The target is a TfoX N-terminal domain-containing protein from Haloferax, with the sequence: MSNVRGPNGNDGVSEESRATVETLAAAVWREAASWPAVERTALFGCPSFRANGTLFAVVSEQGLSLTSLSAESRAAVAKRHRVLPFEANGRIVGSWATVDIEPSRITELSDALRASYETACGRKREQ

The starting binder is a nanobody (VHH), with the sequence: QVQLQESGGGLVQAGGSLRLSCTTSGFTGSRVSLSWFRQAPGEEREFVGAIEWSNGNTLYADSVKGRFTISRDNAKNTFYLQMNSLKTEDTAVYYCAAKELDLRTGELTTYWGQGTQVTVSS

In silico complex, binder last:
């Protein structure tokens, strides 16, 4: 007895995946919105966060990418979370620290998010 | 309703010091951060430093770190920018700004002072 029902239609970003990304982005924004010089924007369609013009976080289907962490802060995250590079369109951004994390657990990364933000905020504005 | 007023600007020689004040009133939200920005003629406004009112945490632009210090006086509803070892590149109009997040509504509002001129001569 075989099951002839095959799924179709997972050819790109699903509605469920998009909702999960937006839920994670909203959690990041809830932590960061009141921080000095923070802006929410988009990078290649992904929710993104800049401090004084410098990117400090990106949210995608891969999770939360911290884009301005020091090596020390990256190592601290890696003690408790699997940290991966960011991948997009066949490119690997090894300097970004990506954690596949549920929105409900975002506070486990609050210190790292703040550290990425503080580094970005200190830098000269990117155009 | 919310008001920010800067004072303390002026003319100072390079290597000198100056203290700016920002007197605040009218905040009703539950989370507030206070910042200094500056803008030189023909330049974009740039971040100088900030303090989170509730916990006193500070942060600074790399260009001023070690030379500028932000502090507060809760009794006077005033925060300060102490500027030491001034350089001609620090010449600008300095603005205080506040972000107020109302945790009940999620409303985020940014307020700006009118600015105070700092001129550093060589």
């Amino acid at each position: 007895m075989s099951n002839v029902r095959g799924p179709n239609g997972n050819d790109g970003v699903s509605e469920e995946s998009r909702a999960t990304v937006e839920t994670l982005a909203a959690a990041v924004w809830r932590e960061a919105a009141s921080w000095p010089a923070v802006e929410r924007t988009a990078l290649f369609g992904c929710p993104s966060f800049r401090a004084n013009g410098t990117l400090f976080a990106v949210v995608s289907e891969q999770g939360l990418s911290l884009t301005s962490l020091s090596a020390e802060s990256r190592a601290a995250v890696a003690k408790r979370h699997r940290v991966l590079p960011f991948e997009a369109n066949g490119r690997i951004v090894g300097s970004w620290a990506t954690v596949d994390i549920e929105p409900s657990r975002i506070t486990e990364l609050s210190d790292a998010l703040r550290a990425s933000y503080e580094t970005a905020c200190g830098r000269k504005r990117e155009q | 309703q919310v008001q920010l007023q800067e004072s303390g600007g002026g003319l100072v020689q390079a290597g000198g010091s100056l203290r700016l004040s920002c007197t605040t009133s009218g905040f009703t939200g539950s989370r507030v951060s206070l910042s200094w920005f500056r803008q030189a003629p023909g330049e974009e406004r740039e971040f100088v430093g900030a303090i989170e009112w509730s916990n006193g945490n500070t942060l600074y632009a790399d260009s001023v770190k070690g030379r500028f210090t932000i502090s507060r006086d809760n009794a006077k509803n005033t925060f300060y920018l102490q500027m030491n070892s001034l350089k001609t590149e620090d010449t600008a109009v300095y603005y205080c700004a506040a972000k107020e997040l109302d945790l009940r509504t999620g409303e985020l509002t940014t307020y700006w002072g009118q600015g105070t001129q700092v001129t550093v001569s060589s």

The site comprises target residues A33 to V38, largely a loop, together with N52 and a helix carrying R114, Y117, C121 and G122, which leads into the basic stretch R123 to R125. The nanobody meets this surface with its three complementarity-determining regions (CDRs) and with framework residues such as F37, E44 and F47. Numbering is sequential along each chain and follows no antibody scheme. All structures and effects on binding described here are computed, not measured.

## Candidate 1: L59->N

In the starting design, L59 of CDR2 rests against target Y117 and C121. The mutation L59->N is predicted to impair binding severely. No reliable pose emerges, so the new contacts are unknown. Asparagine is close to leucine in size but polar, and probably suits this hydrophobic patch poorly. The starting design is retained.

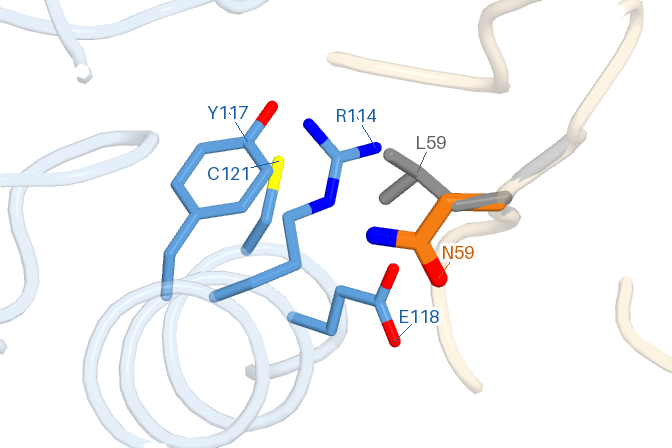
L59->N laid onto the earlier pose near target R114, Y117, E118 and C121, with the old side chain gray, the new one orange and target residues blue. In every panel, a dashed line is a polar contact in that particular model; the text follows the consensus of the predictions, so the two can differ.

## Candidate 2: V32->G, L101->F and G106->Q

This candidate combines V32->G in CDR1 with L101->F and G106->Q in CDR3. Binder L101 only grazes target S34, while V32 and G106 make no consistent contact. The candidate is expected to be a stronger binder and becomes the best design so far, carrying all three mutations forward.

F101 lies against target A33 and S34, Q106 brushes target A26, W29 and R30, and binder L59 gains contact with target P36. The larger aromatic ring may cover the surface more fully, although no single mutation can be given the credit.

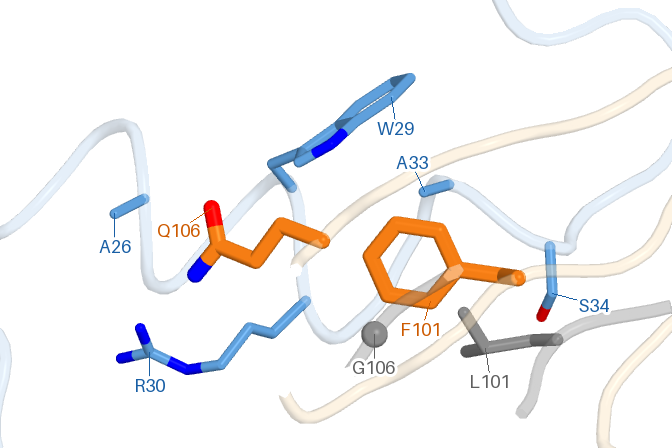
L101->F and G106->Q beside target A26, W29, R30, A33 and S34.

## Candidate 3: R31->T

R31->T replaces a CDR1 arginine that hydrogen-bonds to target S34 and the backbone of target E31, and also leans on S34. Predicted binding is essentially unchanged, and the mutation is not kept.

T31 scarcely reaches target S34. Elsewhere, binder E46 gains a salt bridge with target K124, and binder L59 trades target P36 for C121. Either the arginine's bonds contribute little, or these shifts offset their loss.

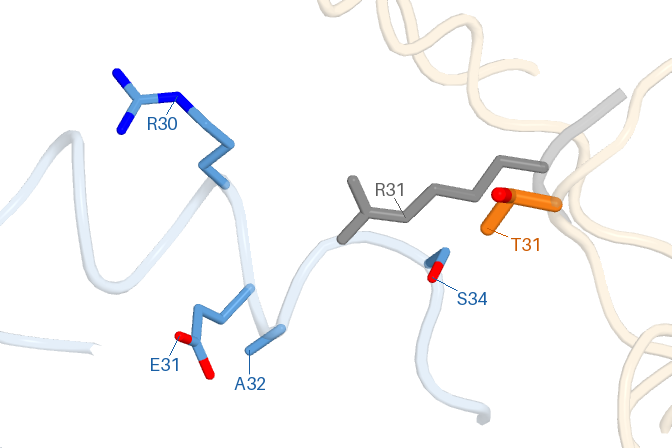
R31->T beside target R30, E31, A32 and S34.

## Candidate 4: L59->D

In the best design so far, binder L59 contacts target P36, Y117 and E118. With L59->D, the nanobody is predicted to bind far worse, so leucine stays. The complex cannot be modelled with confidence. Burying a carboxylate against nonpolar groups is likely to be costly, and the negative charge of target E118 may add repulsion.

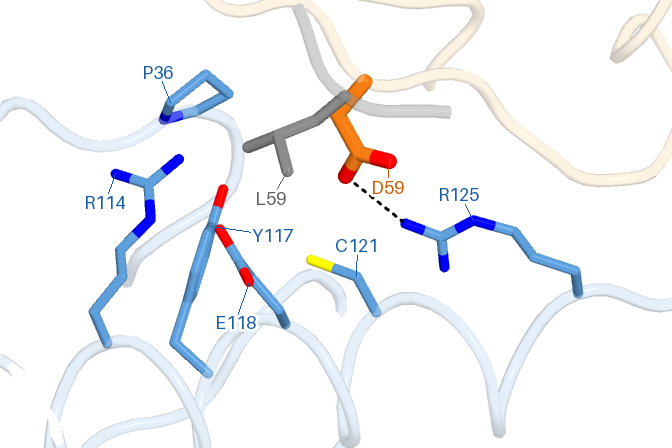
L59->D with target P36, R114, Y117, E118, C121 and R125.

## Candidate 5: R31->K, E52->D and K99->T

The mutations R31->K, E52->D and K99->T involve all three CDRs. Binder R31 bonds to target E31 and S34, while binder E52 lies on target P36 and forms a salt bridge with target R114. Binder K99 touches target S34 and hydrogen-bonds to the target backbone at A33, W35 and V38.

The combination underperforms by a wide margin in silico and is dropped. It yields no dependable pose. Threonine probably cannot reach the lysine's backbone partners, and aspartate may be too short for the salt bridge, but these effects cannot be separated.

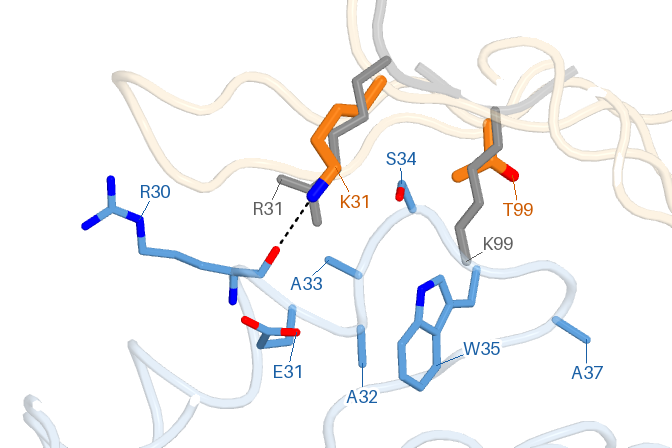
K99->T and R31->K near target R30 to W35 and A37.

## Candidate 6: R31->Q, L59->Y and K99->A

Here R31->Q and K99->A alter the binder residues that bond to the target segment around S34, while L59->Y replaces the leucine on target P36, Y117 and E118. Together they are predicted to diminish binding greatly, and none is retained.

The binder's placement is uncertain. Losing the lysine's hydrogen bonds is a plausible cause, so the result does not establish whether tyrosine alone would be tolerated at position 59.

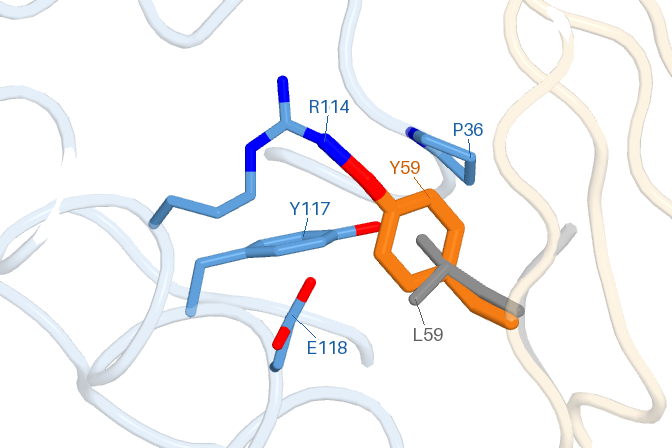
L59->Y beside target P36, R114, Y117 and E118.

## Candidate 7: E52->Y

E52->Y exchanges the binder glutamate that meets target P36 and R114 for a neutral aromatic residue. This candidate is expected to be a much weaker binder and is set aside.

Y52 still rests on target P36, but a hydrogen bond to target R114 replaces the salt bridge. Binder E46 gains a salt bridge with target K124, and binder L59 exchanges target P36 for C121. The loss suggests that R114 needs an oppositely charged partner, for which a neutral hydrogen bond is a poor substitute.

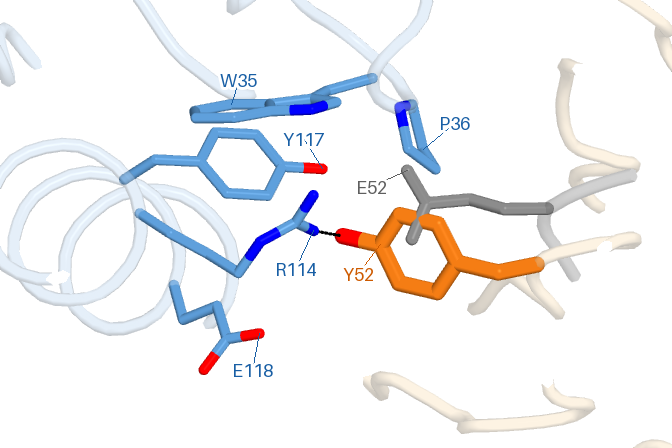
E52->Y with target W35, P36, R114, Y117 and E118.

## Candidate 8: E52->H

The same glutamate, lying on target P36 and paired with R114, undergoes E52->H. The mutation is predicted to impair binding heavily and is not adopted. There is no trustworthy pose to inspect, but histidine is mostly uncharged at neutral pH and presumably cannot replace the ion pair.

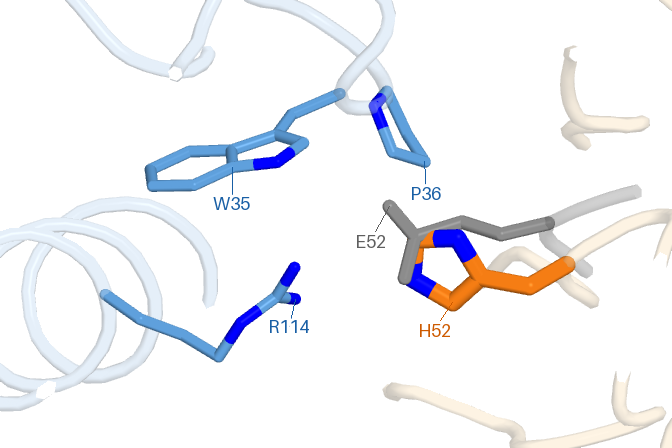
E52->H beside target W35, P36 and R114.

## Candidate 9: S33->V

Binder S33, in CDR1, hydrogen-bonds to the backbone of target S34 and sits against target P36. After S33->V, the design is predicted to bind much worse, and serine is kept. No convincing arrangement of the complex is found. Valine lacks the hydroxyl and adds a branch close to the main chain, so it may both forfeit the bond and crowd the target loop.

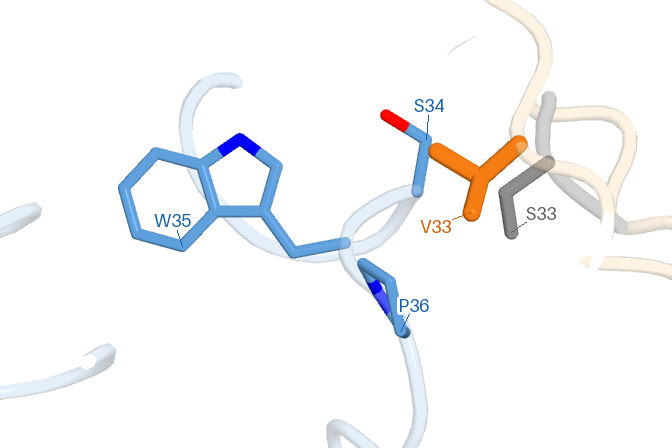
S33->V beside target S34, W35 and P36.

## Candidate 10: W53->L

W53->L shrinks a CDR2 residue that has no persistent contact with the target. The candidate outperforms the best design so far in silico and takes its place. L53 makes no persistent contact either, so the contacts do not explain the gain. An indirect effect on the loop carrying binder E52 is possible but speculative.

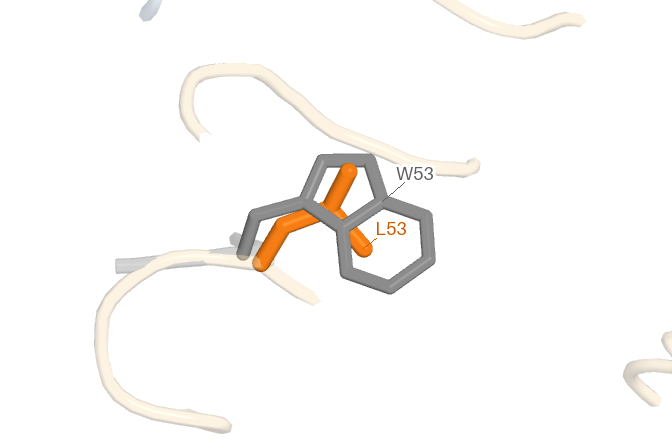
W53->L, with no target residue near enough to be drawn.

## Candidate 11: L59->T

With L53 in place, binder L59 lies against target Y117, E118 and C121. L59->T is predicted to diminish binding sharply and is discarded.

Of those partners, T59 keeps only C121. Binder F37 also loses target A37, although binder F101 gains target R30. As with asparagine and aspartate, a more polar side chain seems unable to match leucine's hydrophobic coverage of the helix.

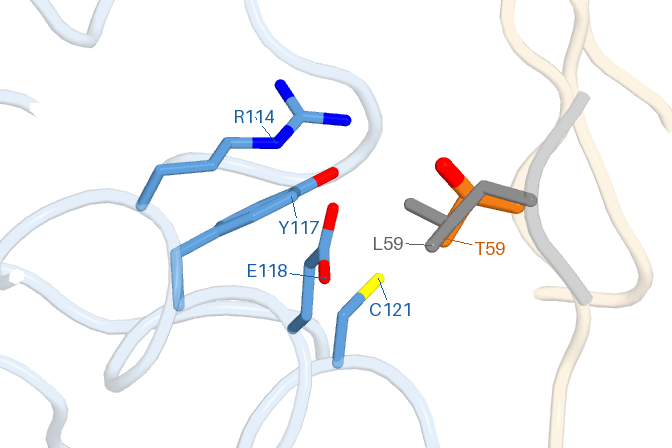
L59->T with target R114, Y117, E118 and C121.

## Candidate 12: L108->W

In CDR3, L108->W enlarges a residue that rests on target W29. The mutation is predicted to boost binding, making this the best design so far.

W108 settles against target A33 and S34 instead. Meanwhile, binder R31 and K99 lose hydrogen bonds to the target backbone at R30 and V38, respectively, and binder L59 loses target E118. The broad indole ring may bury enough surface to outweigh these losses.

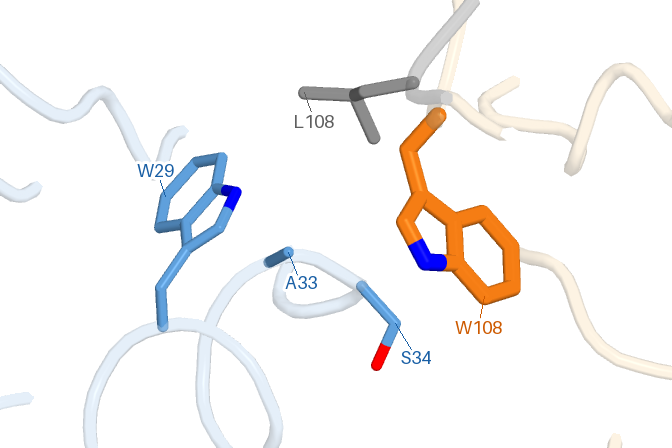
L108->W beside target W29, A33 and S34.

## Candidate 13: S35->G, N57->R and K99->A

This candidate joins S35->G in CDR1 and N57->R in CDR2 with K99->A. Binder S35 lightly touches target P36, binder N57 has no regular partner, and binder K99 contacts target S34 while bonding to the backbone of A33 and W35. The resulting nanobody is expected to be a far weaker binder and is not carried forward.

It adopts a different pose. R57 forms a salt bridge with target E39 but lies against the like-charged target R50, while A99 and, marginally, G35 touch target F44. Removing the lysine may release the original pose, though any of the mutations could contribute.

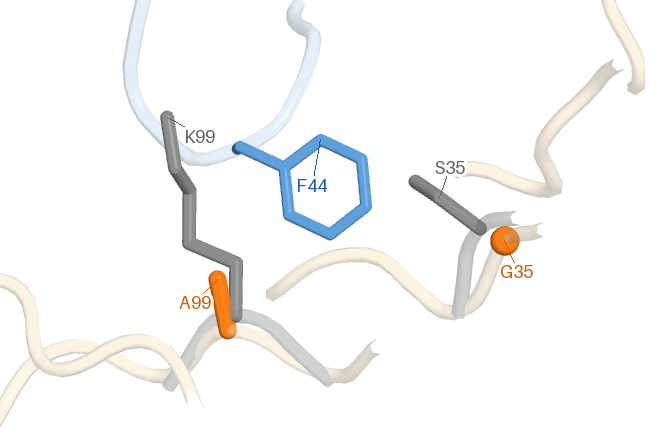
K99->A and S35->G near target F44, with the old binder laid onto the new pose.

## Candidate 14: K99->M

K99->M changes only the binder lysine that touches target S34 and bonds to the backbone of A33 and W35. In silico, it greatly underperforms the best design so far, which is retained. The model gives no reliable pose. Methionine has a similar length but no ammonium group, which suggests that the lysine matters for its charged tip, a good donor to backbone carbonyls.

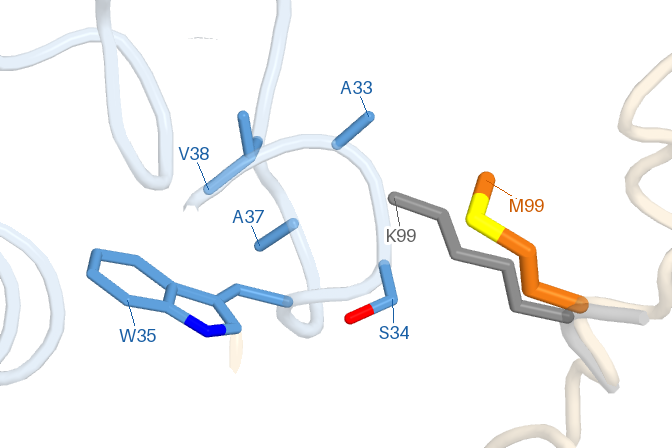
K99->M laid onto the earlier pose near target A33, S34, W35, A37 and V38.

## Candidate 15: E52->R

E52->R reverses the charge of the binder residue that lies on target P36 and pairs with R114. The candidate is predicted to bind far worse, so glutamate stays.

R52 contacts target W35 and brings a positive charge close to target R114. Binder F47 loses target A37, while binder L59 regains target E118. Repulsion probably compounds the loss of the salt bridge.

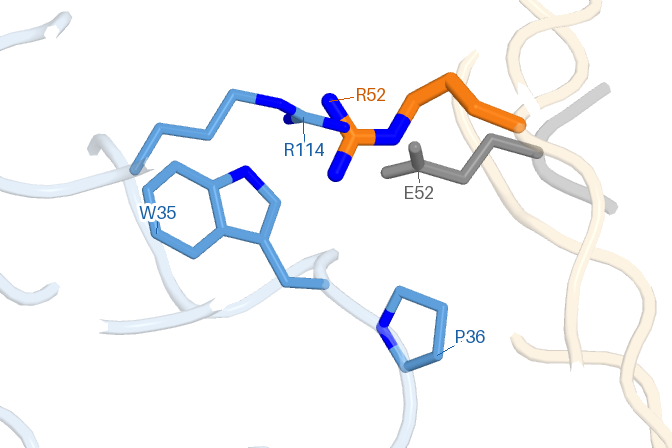
E52->R beside target W35, P36 and R114.

## What the predictions favor

The best design overall is candidate 12, which carries V32->G, W53->L, L101->F, G106->Q and L108->W. It is predicted to bind far better than the starting design, with a confidently modelled interface.

Its sequence is: QVQLQESGGGLVQAGGSLRLSCTTSGFTGSRGSLSWFRQAPGEEREFVGAIELSNGNTLYADSVKGRFTISRDNAKNTFYLQMNSLKTEDTAVYYCAAKEFDLRTQEWTTYWGQGTQVTVSS

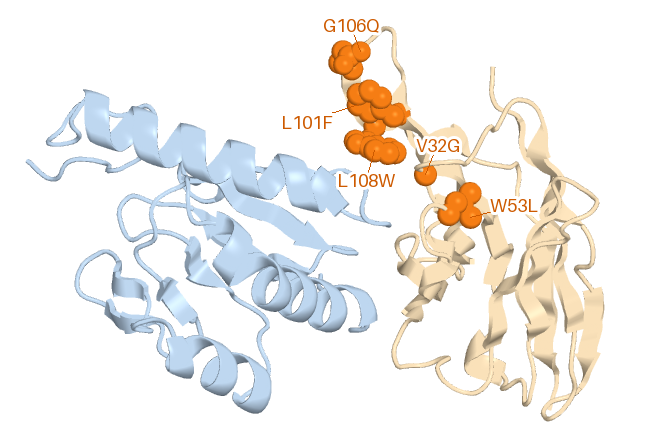
The final complex, with the target pale blue, the binder pale orange and side chains that differ from the start as orange spheres.

The predictions favor a binder built around four positions. These are a lysine at 99 to bond with the target backbone at A33 and W35, a glutamate at 52 to pair with target R114, a hydrophobic leucine at 59 to cover target Y117 and C121, and a small serine at 33 beside target P36. Framework contacts, untested by mutation, complete the interface: binder F37 and F47 meet target A37, binder D62 meets target G122, and binder E44 pairs with target R125.

Around this core, the predictions favor aromatic bulk against target A33 and S34, from tryptophan at binder position 108 and possibly phenylalanine at 101. They also prefer leucine to tryptophan at 53 and tolerate threonine at 31. The binder changes to avoid are small polar or acidic residues at 59, neutral or positive residues at 52, valine at 33, and loss of the ammonium group at 99.